Student: The target is a carrier domain-containing protein from Alphaproteobacteria.

Target sequence: MDTYAAATELAYPEISEIFADVFQHAGPLTRGTSPEDVSRWDSLQHIALIRALETTFAVRLSMDEMMEIRSVGDIERVLGRHGV

Starting minibinder: SNSEKYNAKGYTDTQAIDLMYEVMKEIKKKPQTKPVKELKQRLYDLFNNRGNYTVEELVIEAYEIRDALEAQ

All structures and changes in binding discussed here are computed predictions, and none has been checked by measurement. How does F47M in the binder fare?

Tutor: It scores below the starting design. F47, on the binder's third helix, rests against the target's S62, M63 and M66, and with methionine there the complex cannot be modelled reliably. A flexible chain probably fills this patch less well than a broad, rigid ring. The start remains our working design.

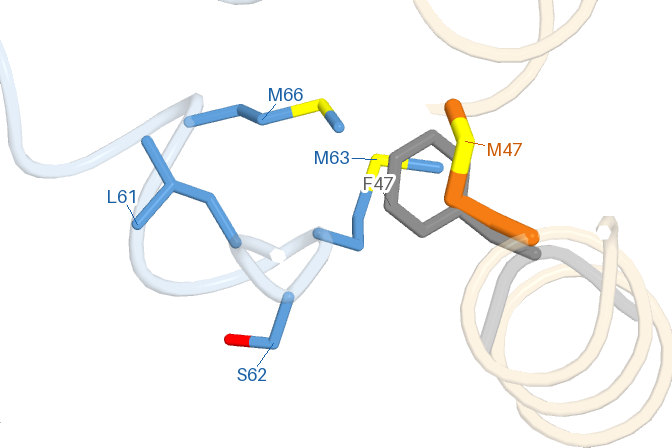
F47M near target L61, S62, M63 and M66, with the old side chain in gray, the new one in orange and target residues in blue. Here and below, any dashes link polar atoms that lie close in one sampled model; the text counts only contacts that most of the models share.

Student: What about N48V, one position along?

Tutor: That variant is expected to be a much weaker binder, so N48 stays. The asparagine hydrogen-bonds to the backbone of target M63, whereas valine leaves the binder's placement uncertain. A branched, nonpolar side chain may be a poor neighbor for that polar backbone.

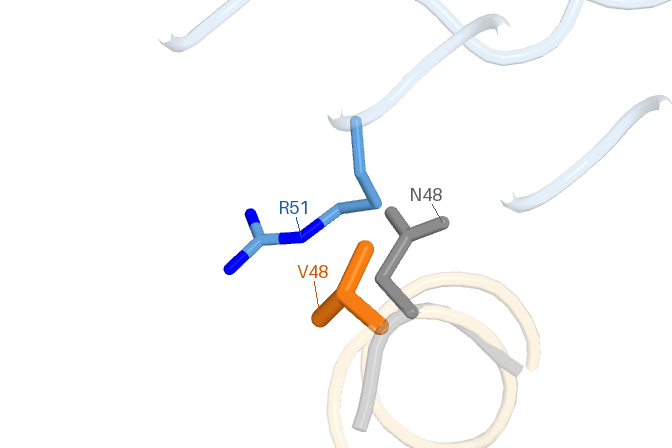
N48V with target R51, the old binder superimposed on the new pose.

Student: What does G51D do?

Tutor: It scores above the start and becomes the working design. Glycine at this third-helix position only grazes target R60, but aspartate forms a salt bridge with it. The binder's R50 also stops leaning against R60. The likely benefit is that the target's arginine now has an opposite charge beside it.

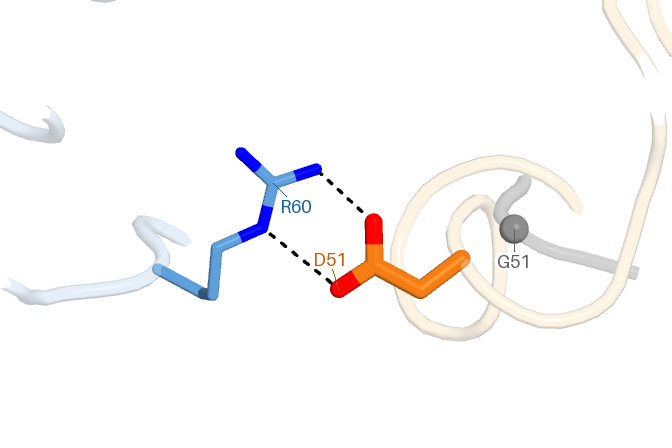
G51D beside target R60.

Student: With D51 in place, how does N48Q compare?

Tutor: It scores about the same, and N48 is kept. Asparagine touches target S62 and bonds to the M63 backbone, while the longer glutamine just brushes R60. Elsewhere, binder K28 gains a salt bridge to target D64, and binder T14 and R50 lose hydrogen bonds to target R51 and the L61 backbone, respectively. The bond to M63 thus seems dispensable, at least with another polar amide here.

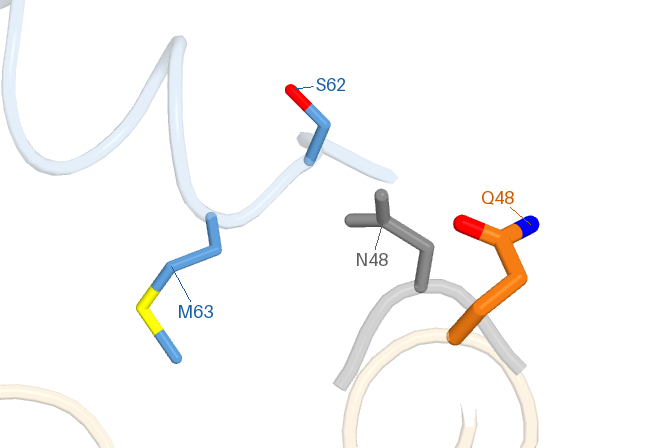
N48Q with target S62 and M63.

Student: And D51N?

Tutor: The prediction is a weaker binder, so D51 remains. Asparagine is close to aspartate in size but neutral, and the salt bridge to target R60 gives way to no lasting contact. That points to charge as the useful property.

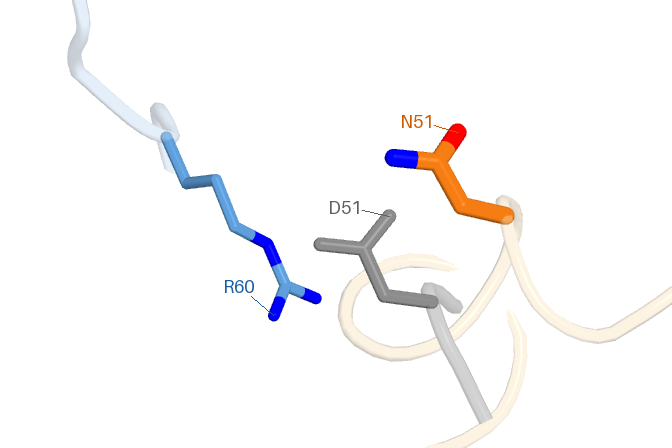
D51N next to target R60.

Student: What happens with M20R, on the second helix?

Tutor: This variant scores far below the working design and is dropped. M20 makes only glancing contact with target M63, and arginine yields no dependable bound structure. Placing a charge near that nonpolar side chain may be costly, though the contacts cannot confirm it.

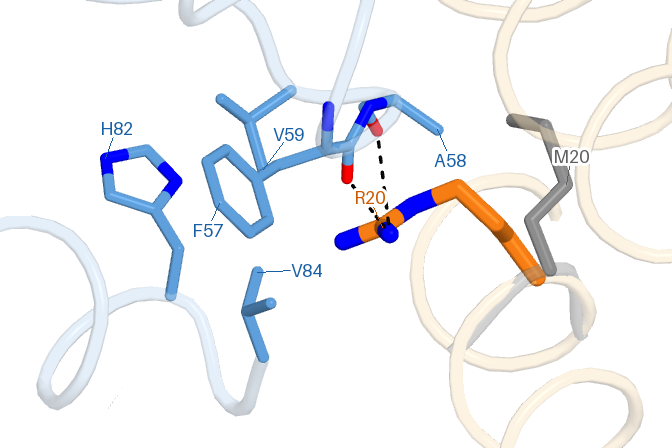
M20R with target F57, A58, V59, H82 and V84, the old binder overlaid on the new pose.

Student: How does D51L turn out?

Tutor: It scores below the working design. Leucine does lie against target R60, but it cannot form aspartate's salt bridge. Taken with glycine and asparagine, this suggests that matching the arginine's charge matters more than touching it. We keep D51.

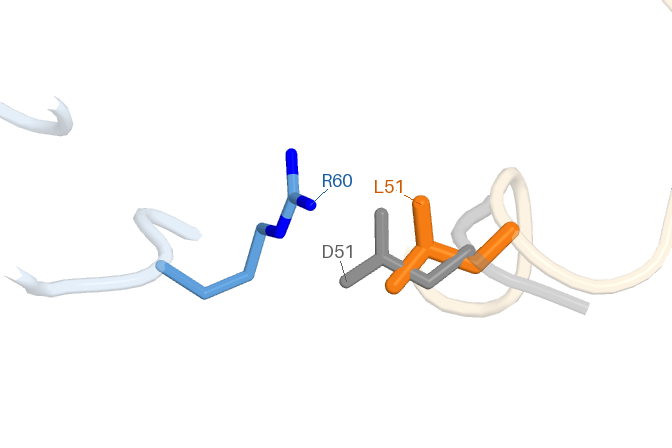
D51L alongside target R60.

Student: What about leucine at another position, N48L?

Tutor: A much weaker binder is expected, and the substitution is set aside. Where asparagine meets target S62 and the M63 backbone, leucine gives no trustworthy arrangement of the complex. The two are similar in shape, so lost polarity is a plausible cause.

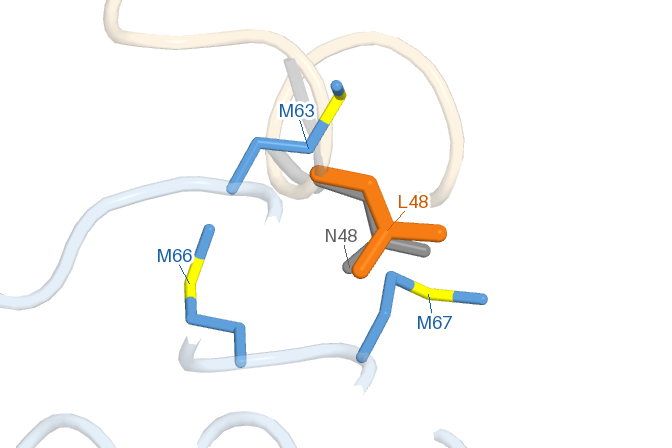
N48L with target M63, M66 and M67, the old binder superimposed on the new pose.

Student: And N48Y?

Tutor: It also scores far below the working design, which keeps N48 and its contacts with target S62 and M63. With tyrosine, the binder has no reliable position on the target. Its hydroxyl sits at the end of a bulky ring and apparently cannot stand in for an amide.

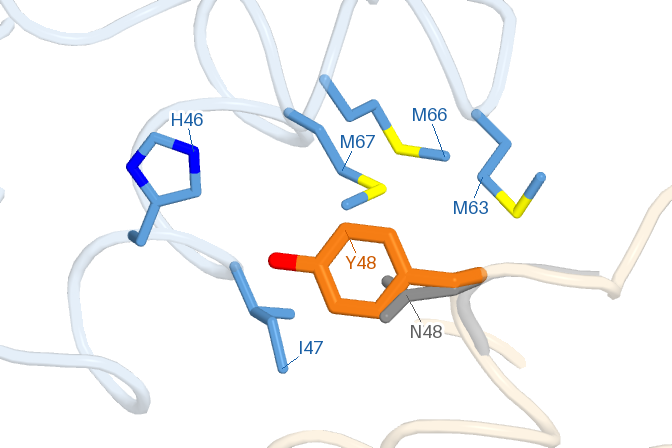
N48Y with target H46, I47, M63, M66 and M67, the old binder overlaid on the new pose.

Student: What is the effect of Y44F, on the third helix?

Tutor: Predicted binding is essentially unchanged, so Y44 stays. Both rings sit against target M63 and D64, but only tyrosine hydrogen-bonds to D64. That bond appears to add little, perhaps because water can satisfy the aspartate just as well.

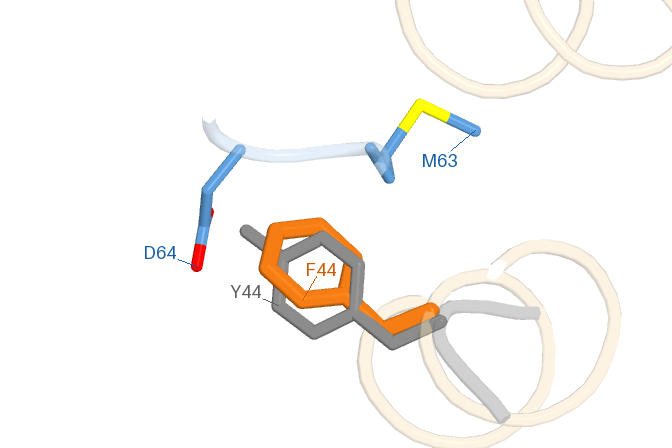
Y44F beside target M63 and D64.

Student: How does M20F fare?

Tutor: It scores level with the working design and is not adopted. Phenylalanine presses on target M63, which methionine hardly reaches. Binder L43 also meets M63, and binder I17 meets target R51. Binder K25 gains a hydrogen bond to target S43, while binder D18 loses its own, along with its contact with target L44. These shifts may cancel out. Position 20 seems to accept nonpolar bulk much better than arginine's charge.

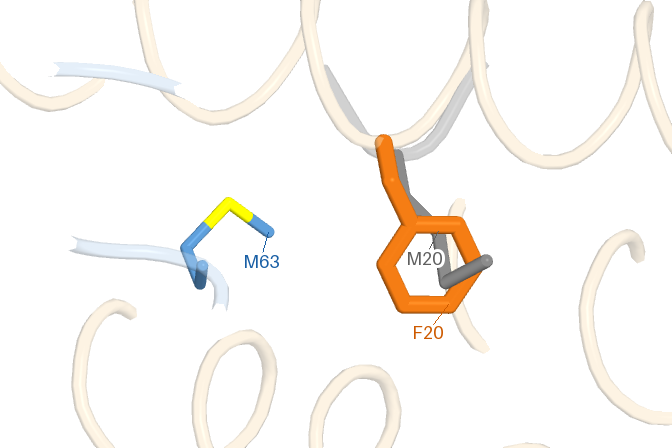
M20F next to target M63.

Student: What does Y44K do?

Tutor: It is expected to be a much stronger binder, and it joins G51D in the working design. Lysine keeps the contacts with target M63 and D64 and replaces the hydrogen bond to D64 with a salt bridge. Its hydrocarbon stem probably suits the methionine while its charged tip suits the aspartate. In addition, binder L43 settles against M63, and binder K25 takes over from D18 in bonding to target S43. Both shifts also accompany M20F, which makes the salt bridge the likelier explanation.

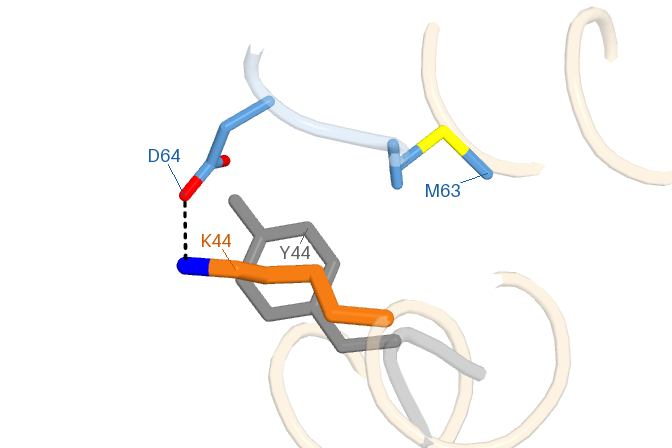
Y44K with target M63 and D64.

Student: What about its neighbor, with L43V?

Tutor: There is no appreciable change in the prediction, and L43 is retained. The shorter valine scarcely reaches target M63, which leucine contacts, and binder K44 fits less closely against target D64. Close packing from position 43 looks optional.

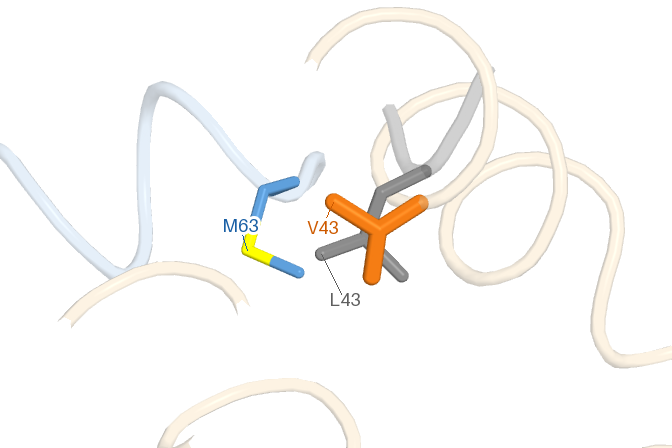
L43V near target M63.

Student: Back on the second helix, how does D18L compare?

Tutor: This variant scores above the working design and replaces it. By now D18 only skims target S43 and I47, whereas leucine nestles against S43, L44 and I47. A nonpolar side chain presumably covers the target's leucine and isoleucine better than a carboxylate, which is costly to pull out of water.

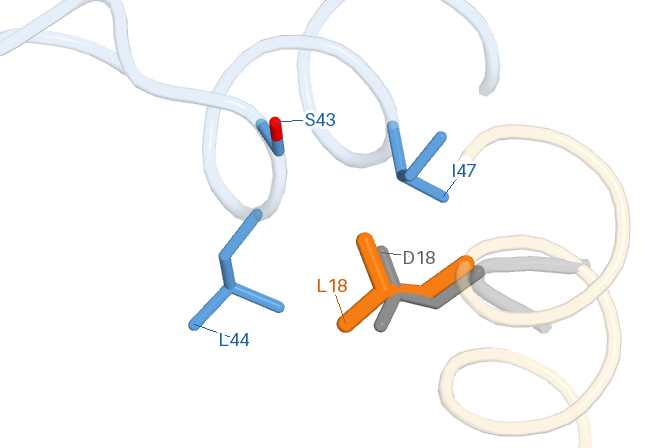
D18L with target S43, L44 and I47.

Student: And E22Y, a turn along that helix?

Tutor: It scores about even with the working design, so E22 stays. Glutamate hydrogen-bonds to target S43, while tyrosine rests against it. Binder K25 loses its bond to S43, and binder T14 gains contact with target I47. The added packing may offset the lost hydrogen bonds.

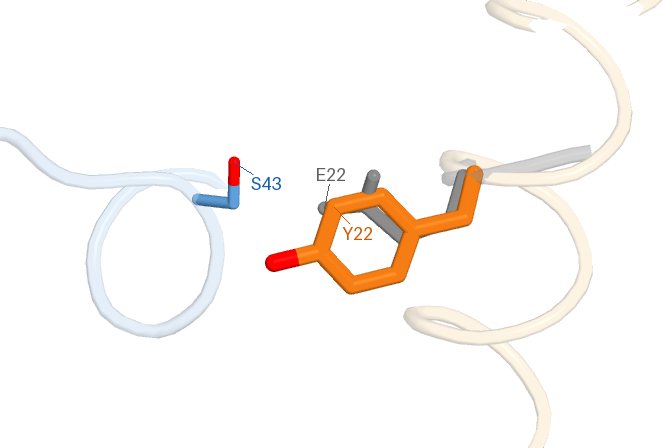
E22Y beside target S43.

Student: What happens with T14D?

Tutor: It is expected to bind about as well as the working design and is not carried forward. T14, on the second helix, lightly touches target L44, I47 and R51, and aspartate forms a salt bridge with R51. The contacts do not explain why this brings no gain, although binder D13 already pairs with that arginine.

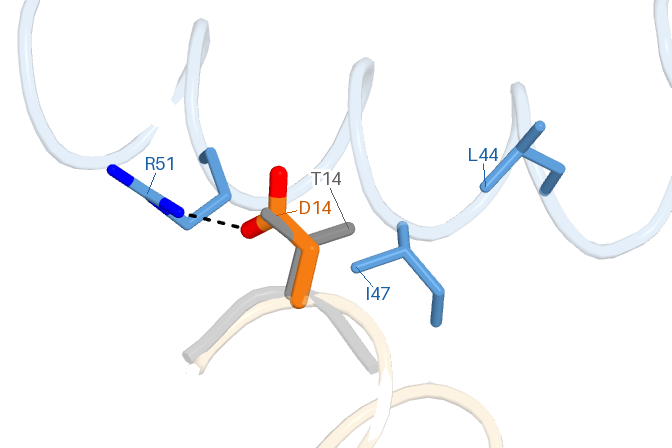
T14D with target L44, I47 and R51.

Student: Which design ranks best overall?

Tutor: The one carrying D18L/Y44K/G51D. It scores far above the start, and its interface is predicted with confidence.

Its sequence is: SNSEKYNAKGYTDTQAILLMYEVMKEIKKKPQTKPVKELKQRLKDLFNNRDNYTVEELVIEAYEIRDALEAQ

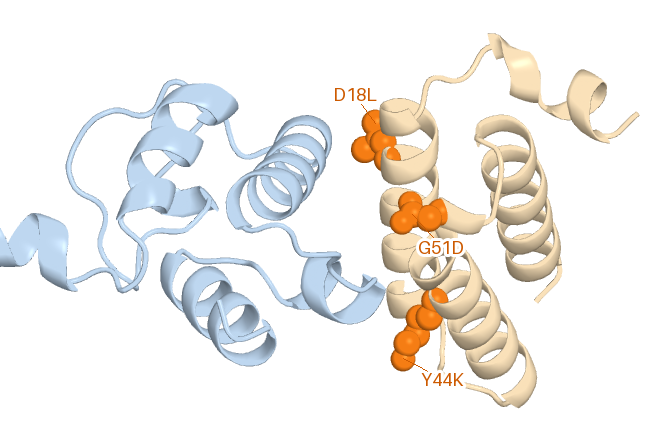
The whole final complex, with the target in pale blue, the binder in pale orange and side chains that differ from the start as orange spheres.

Student: So what does this target want from a binder?

Tutor: The predictions favor nonpolar contact across two helices, bordered by complementary charges. On the binder's second helix, I17 and L18 cover target I47, Y21 stretches from target S43 to M66 and M67, and M24 meets M63 and M67. On the third, F47 lies against target M63 and M66. Among these, the variants support leucine over aspartate at 18 and phenylalanine over methionine at 47, while the other roles rest on modelled contacts alone.

Around that patch, the predictions favor lysine at 44 for target D64, a negative charge at 51 for target R60, and an amide side chain at 48. Binder D13 and R50 also pair with target R51 and E54, respectively. Positions 14, 22 and 43 tolerate the substitutions tried, so an extra contact or salt bridge does not guarantee a higher ranking. The choices to avoid, by these predictions, are nonpolar or aromatic residues at 48, arginine at 20, methionine at 47 and neutral residues at 51.